Engineer: The target is an S-layer homology domain-containing protein from the Bacillus cereus group: MTGSKLNVYGDGRFGFGDNVTRGQVALLISRYLNLGDVQGSPMFTDTKGDMFEKDIEKVGCMGIMVGDGTGEFRPKDTLTRYEMAAVMKKAFNLETQSNENYVDVPKEHWPYDYTRILYGNKISIGVGKGKFAGDAVVKREQYVQFLYNQMIRKA

The starting nanobody, numbered sequentially along its chain, is: QVQLQESGGGLVQAGGSLRLSCAASGTAVSILIMGWYRQAPGKQREWVAGIDRDGKPTYADFVKGRFTISRDNAKNTVFLQMNSLKPEDTAVYYCNREPDKDGIVFGPWGKGTQVTVSS

Here is the predicted structure of the unmutated complex.
Amino acid sequence: MTGSKLNVYGDGRFGFGDNVTRGQVALLISRYLNLGDVQGSPMFTDTKGDMFEKDIEKVGCMGIMVGDGTGEFRPKDTLTRYEMAAVMKKAFNLETQSNENYVDVPKEHWPYDYTRILYGNKISIGVGKGKFAGDAVVKREQYVQFLYNQMIRKA
Amino acid sequence: QVQLQESGGGLVQAGGSLRLSCAASGTAVSILIMGWYRQAPGKQREWVAGIDRDGKPTYADFVKGRFTISRDNAKNTVFLQMNSLKPEDTAVYYCNREPDKDGIVFGPWGKGTQVTVSS
């Protein structure tokens, strides 16, 4: 039992400060978007028997999370905040709203446009002092905050 | 399956140089966007340099002018030439494919290669 007071999924094994896995991201995105069942052969070679197998196939089919290019999804791996920014952009079809960005994202670095999109859509307030801390592994409370901020912006 | 292996780290005096290698198998590096990252003890992994499919390099500000990323397609290898090394460059260095606009994400992180810069 963790000492965390935040338990987003009602699972006592996960709490505040715990890392989120790629499979858990697929689950919540798939359910939030109410994605339909997919047809055809499995998209990934490493998801058979995973508790989130169907959700992973749904996000993969939609192009939201397409794996690492080798045919693997890696459902138990963590992901960085930069990677989560890309997932948010694709899942919610976010568009650039501002030329401003977090101060710690170099213009030539691959996530620059993704974090600029999150910044302008107010998906993340960052980690203080205008920073995104994109190379950090996503914690459970941060993931919840991203989705919450997306939900309220559509309201 | 794409596999990447880092090598070339070691112990070097401040002001010295090292050349890191990222040998790829299972795909041609020329079709990937590749990056070097580093992680010092107690710190988060941070981006150092990248090279796109056209071979155009990019660099973090803290290494600009001192490090050079390059790619040798015949050897299927990406290199990081590190000059004018400082003690603060001490870290484990990793290579990986970079995420792209088509939704491809990082591959698995390898063990990396240790760079230690003594003063």

Analyst: All structures and binding outcomes here are computed predictions, not measurements.

Engineer: The first variant puts glutamate in place of CDR3's Gly103, which grazes target Val66, Gly67 and Lys90. Should it bind worse than the starting design?

Analyst: Yes, it is predicted to bind far worse, with no reliable pose. The site may lack room for a side chain, or need glycine's flexibility.

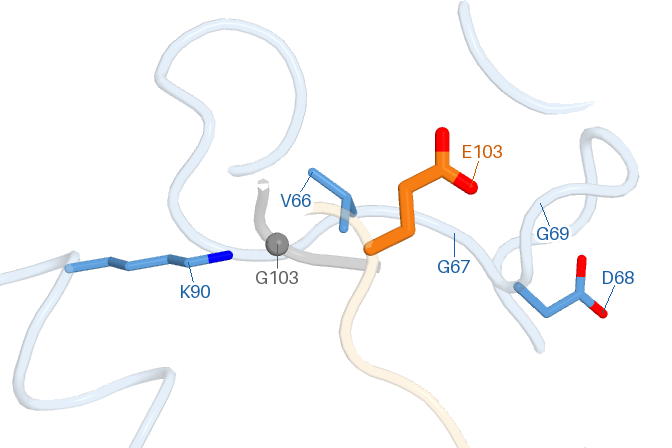
Glutamate in place of Gly103 near target Val66, Gly67 and Lys90, with the old side chain gray, the new orange and target residues blue. Each close-up shows one of several predicted models, with close polar atoms joined by dashes; the discussion ignores those that don't recur across predictions.

Engineer: CDR3's Arg97 hydrogen-bonds to the backbone of target Asp68. Which way does binding move with tyrosine there?

Analyst: Sharply downward in the prediction, and the pose is uncertain. A rigid ring probably cannot reproduce arginine's reach toward that backbone.

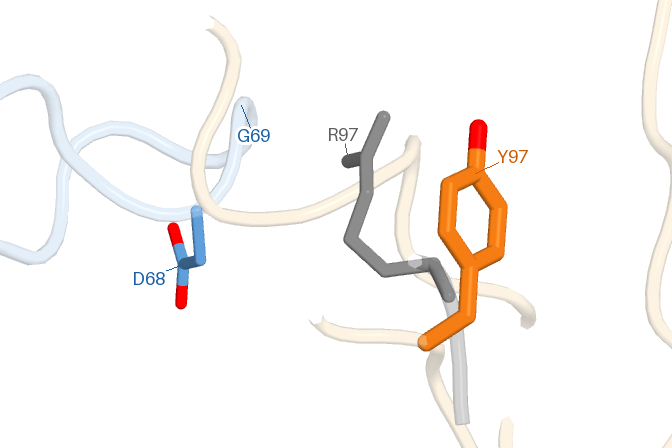
Tyrosine in place of Arg97, with target Asp68 and Gly69.

Engineer: And lysine in place of that same Arg97: keep, cut or indifferent?

Analyst: Cut; predicted binding worsens, again without a dependable pose. Lysine retains the charge, so arginine's broad, hydrogen-bonding guanidinium group may be what matters.

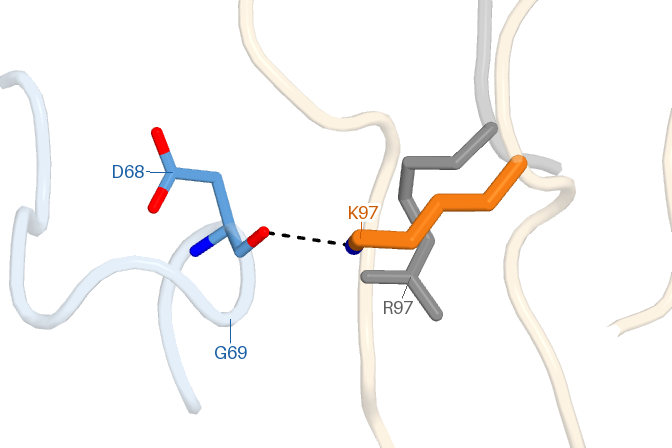
Lysine in place of Arg97, with target Asp68 and Gly69.

Engineer: Next come serine in place of CDR1's Ile31, which has no steady target contact, and tyrosine in place of CDR3's Phe106. That phenylalanine rests against target Glu83 and Trp110, its backbone bonding to Glu83. What is the expected outcome?

Analyst: Likely improved, so this becomes the working design. Tyr106 keeps those contacts and adds hydrogen bonds to target Trp110 and, through its backbone, Arg74. Ser31 makes no steady contact, and binder Glu98 and Asp100 lose bonds to target Trp110 and Tyr114. The new hydroxyl plausibly helps, but neither mutation is isolated.

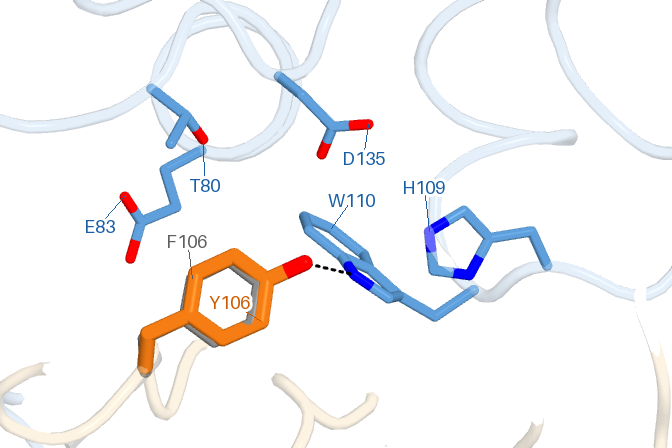
Tyrosine in place of Phe106, with target Glu83, His109 and Trp110.

Engineer: CDR3's Glu98 lies against target Trp110. Is aspartate in its place an upgrade or a downgrade?

Analyst: A predicted upgrade, and it joins the working design. Asp98 touches the same tryptophan, so the contacts don't explain the gain. The shorter acid may simply fit better.

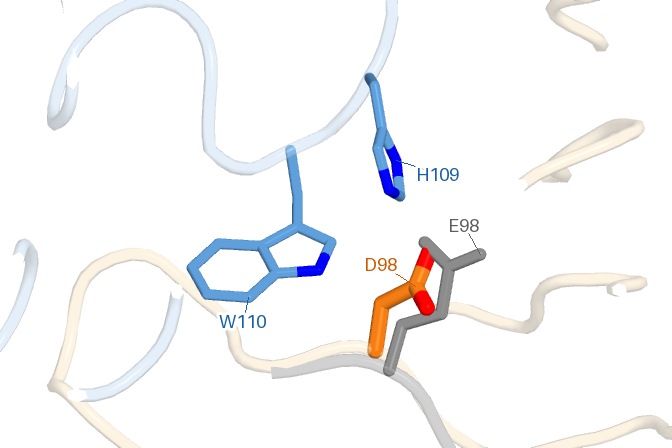
Aspartate in place of Glu98, with target His109 and Trp110.

Engineer: Take glutamine in place of Asp98, beside target Trp110, and arginine in place of CDR3's Ile104, which touches target Val66 and Asp68. Is binding unchanged?

Analyst: No, computed binding goes down. Gln98 still meets Trp110, while Arg104 trades isoleucine's contacts for target Gly69. Lost packing at 104 or lost charge at 98 could be responsible.

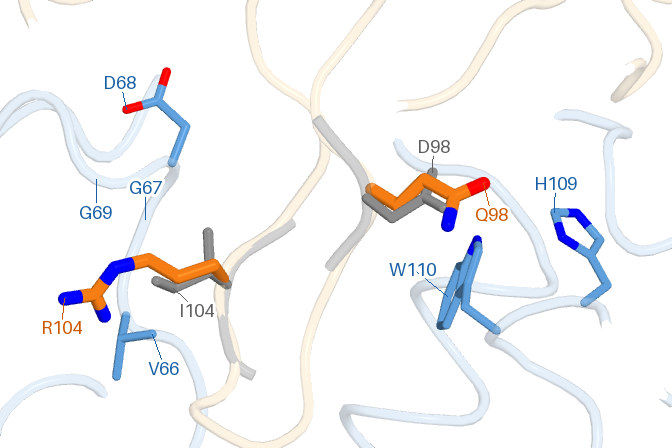
Arginine in place of Ile104 and glutamine in place of Asp98, with target Val66 through Gly69 and Trp110.

Engineer: Now aspartate in place of that Ile104, plus leucine in place of CDR3's Pro108, which skims target Asp68 and Arg74. Should this bind worse than the working design?

Analyst: No, it is predicted to be about the same, and the working design stands. Asp104 forms a salt bridge with target Arg22, touches Met65 and bonds to the Val66 and Gly67 backbone. Leu108 leans on target Arg74. However, binder Val105 loses its backbone bond to target Gly67, so gains and losses may cancel.

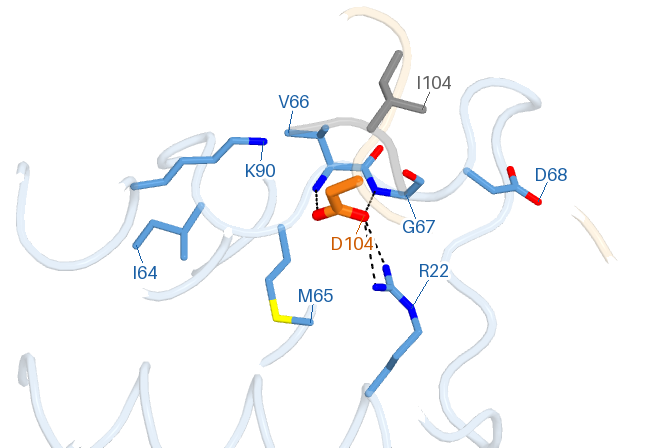
Aspartate in place of Ile104, with target Arg22, Met65, Val66 and Gly67.

Engineer: CDR3's Pro99 sits against target Trp110. Which way does binding go with tyrosine in its place and threonine in place of the lightly touching Pro108?

Analyst: Steeply downward, by prediction. Tyr99 contacts target Glu83, Ala86 and Trp110, Thr108 only brushes target Arg74 and Asp77, and the pose shifts. The bulky ring may displace the loop, or removing the prolines may loosen it.

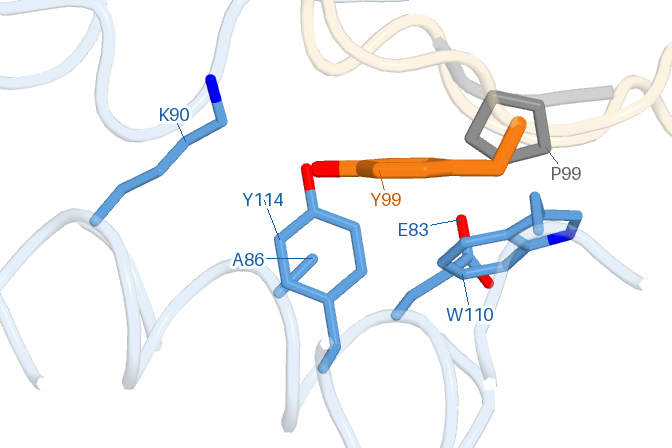
Tyrosine in place of Pro99, with target Glu83, Ala86 and Trp110.

Engineer: Consider isoleucine in place of CDR2's Thr58, which touches target Glu108, and glutamate in place of Tyr106, the partner of target Arg74, Glu83 and Trp110. What's your call?

Analyst: Cut; modelled binding is far worse and no credible pose emerges. Exchanging a ring for a negative charge beside target Glu83 is a plausible cause, though Ile58 may contribute.

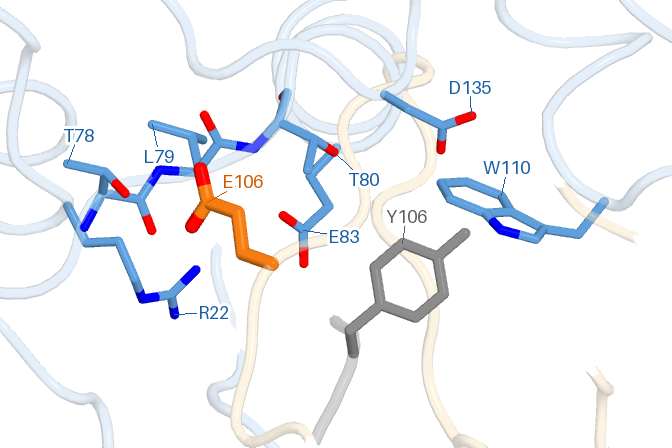
Glutamate in place of Tyr106, laid onto the earlier design's pose, with target Arg22, Glu83 and Trp110.

Engineer: What do you expect from threonine in place of that Tyr106, with isoleucine in place of Gly103, which grazes target Val66 and Gly67?

Analyst: Binding is likely impaired. Thr106 hydrogen-bonds to target Glu83 but loses Trp110. Ile103 meets target Asp68 and Gly69, while binder Val105 loses its backbone bond to target Gly67. Either the missing ring or a disturbed loop could explain it.

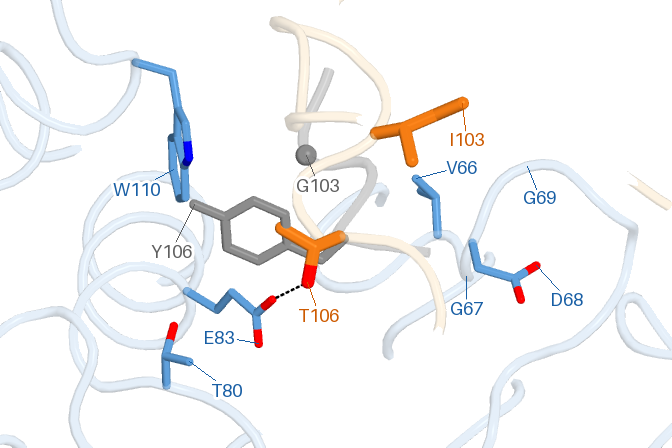
Threonine in place of Tyr106 and isoleucine in place of Gly103, with target Asp68, Gly69, Glu83 and Trp110.

Engineer: Try serine in place of Thr58, next to target Glu108, and phenylalanine back in place of Tyr106, which bonds to target Trp110. Upgrade or downgrade?

Analyst: A predicted downgrade. Ser58 retains its contact. Phe106 still lies against target Glu83 and Trp110 but no longer hydrogen-bonds to either. This again suggests a useful hydroxyl at 106, though Ser58 may share the blame.

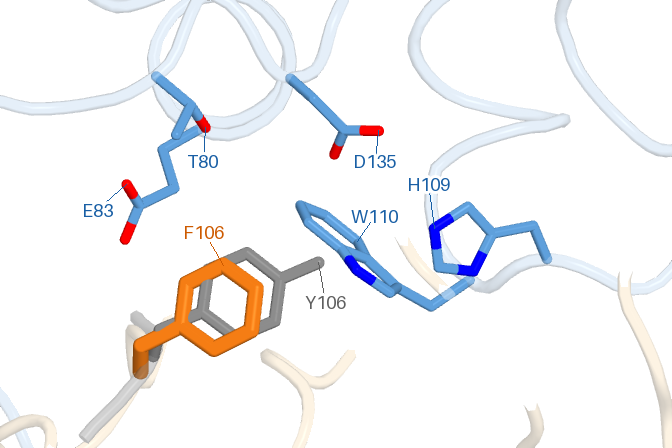
Phenylalanine in place of Tyr106, with target Glu83, His109 and Trp110.

Engineer: In the current working design, Arg97 has only faint contact with target Asp68 and Gly69. Does asparagine in its place leave binding unchanged?

Analyst: No, predicted binding drops steeply and the pose becomes unreliable. So faint a contact hardly explains that. Since tyrosine and lysine also lose ground, arginine may help shape CDR3 itself.

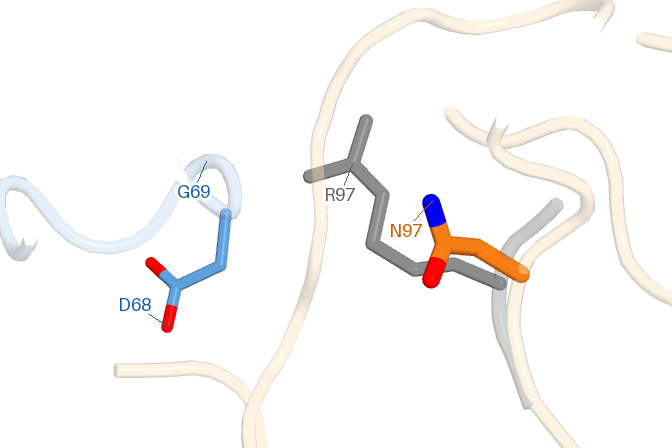
Asparagine in place of Arg97, laid onto the earlier design's pose, with target Asp68 and Gly69.

Engineer: Next are isoleucine in place of CDR1's Val29, which has no steady target contact, and leucine in place of CDR3's Val105. Val105 touches target Arg22, Gly67 and Asp68, and bonds backbone to backbone with Gly67. Should this bind worse?

Analyst: No, it is predicted to bind better, and both mutations enter the working design. Leu105 keeps the Gly67 bond and nestles against target Arg22 and Glu83. The backbones of binder Gly103 and Tyr106 gain bonds to target Val66 and Arg22, respectively. Leucine's longer reach may seat the loop better, although Ile29, still without steady contact, could help indirectly.

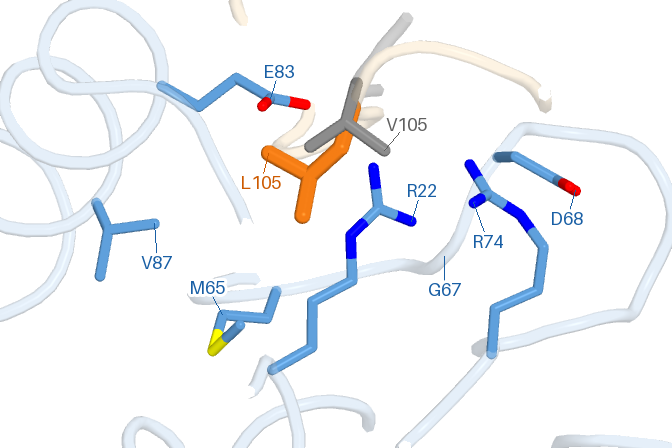
Leucine in place of Val105, with target Arg22, Gly67 and Glu83.

Engineer: CDR3's Asp100 skims target Tyr114, and Gly103 now has that backbone bond to target Val66. Which way does binding move with valine in place of Asp100 and serine in place of Gly103?

Analyst: Far downward in the prediction. Val100 stays marginal, while Ser103 loses the bond and only grazes its target neighbours. That fits a preference for glycine at 103, though Val100 could also be costly.

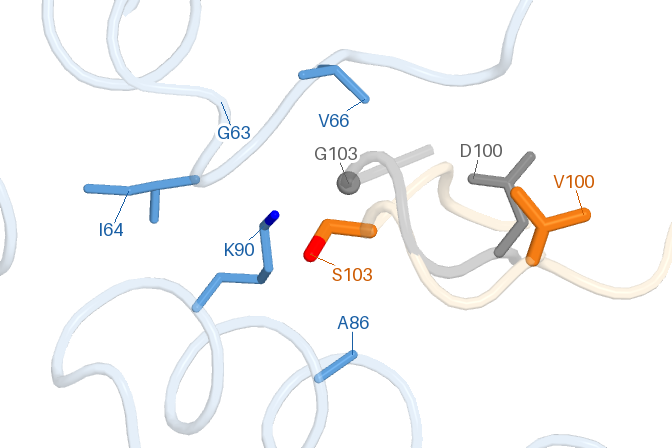
Serine in place of Gly103 and valine in place of Asp100, with target Gly63, Val66 and Lys90.

Engineer: How about glutamine in place of Leu105, which lies against target Arg22 and Glu83: keep or cut?

Analyst: Cut; computed binding worsens. Gln105 keeps the Gly67 bond and hydrogen-bonds to target Arg22 and the Phe73 backbone. But it leaves Glu83, and the backbone bonds from binder Gly103 to target Val66 and binder Tyr106 to target Arg22 disappear. Nonpolar packing seems more valuable here than added polar bonds.

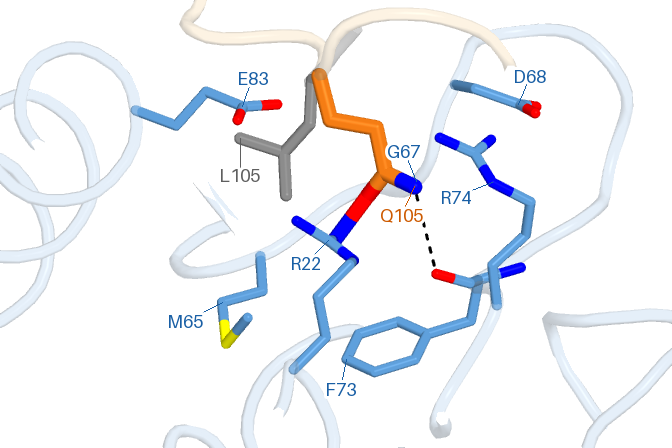
Glutamine in place of Leu105, with target Arg22, Gly67, Phe73 and Glu83.

Engineer: CDR1's Met34 has no steady target contact, and CDR3's Asp102 brushes target Gly63, Val66 and Lys90. What do you expect from isoleucine in place of Met34 and asparagine in place of Asp102?

Analyst: Binding is likely improved, and both are kept. Ile34 has no steady contact, Asn102 brushes the same residues, and binder Val2 and Arg97 lose contacts with target Thr70 and Asp68. The contacts don't explain the gain.

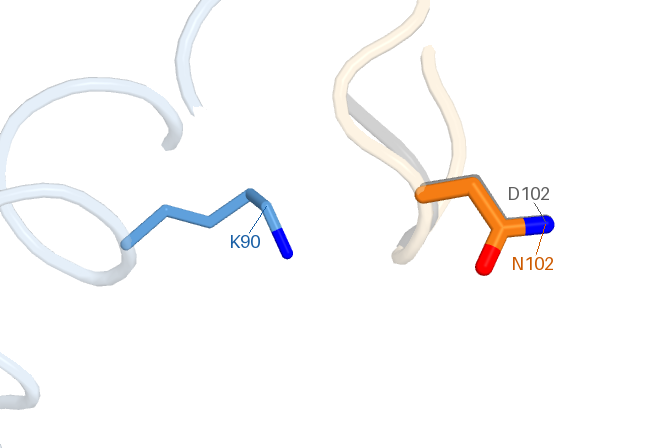
Asparagine in place of Asp102, with target Lys90.

Engineer: Which design is best overall?

Analyst: That last one, carrying Ile29, Ser31, Ile34, Asp98, Asn102, Leu105 and Tyr106. It is predicted to bind far better than the start, with a confident interface: QVQLQESGGGLVQAGGSLRLSCAASGTAISSLIIGWYRQAPGKQREWVAGIDRDGKPTYADFVKGRFTISRDNAKNTVFLQMNSLKPEDTAVYYCNRDPDKNGILYGPWGKGTQVTVSS

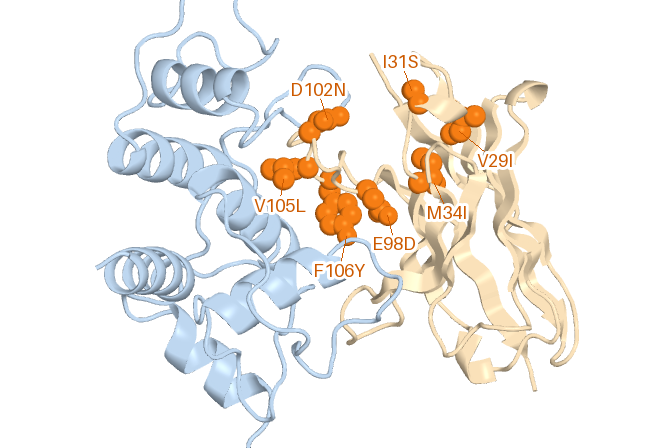
The whole final complex, with the target pale blue, the binder pale orange and side chains that differ from the start as orange spheres.

Engineer: So what does this target want from a binder?

Analyst: The predictions favor a CDR3 that pairs its backbone with target Val66 and Gly67, using glycine at 103 and nonpolar leucine at 105. Position 104 tolerates isoleucine or, alongside Leu108, aspartate. Around target Trp110, they favor a short acid at 98, proline at 99 and tyrosine at 106, whose backbone also engages target Arg22, Arg74 and Glu83. Arginine suits 97, bonding to the target's Gly69 backbone in the final design. Binder Tyr37, Trp47, Thr58 and Tyr59 add a mostly aromatic patch against target Pro106, Glu108 and His109.

The predictions discourage replacing Arg97, adding a side chain at 103 or putting glutamine at 105. From paired mutations, they also caution against bulk at 99 and losing the ring or hydroxyl at 106. Extra contacts seem to offer little when they cost the loop its backbone bonds to the target.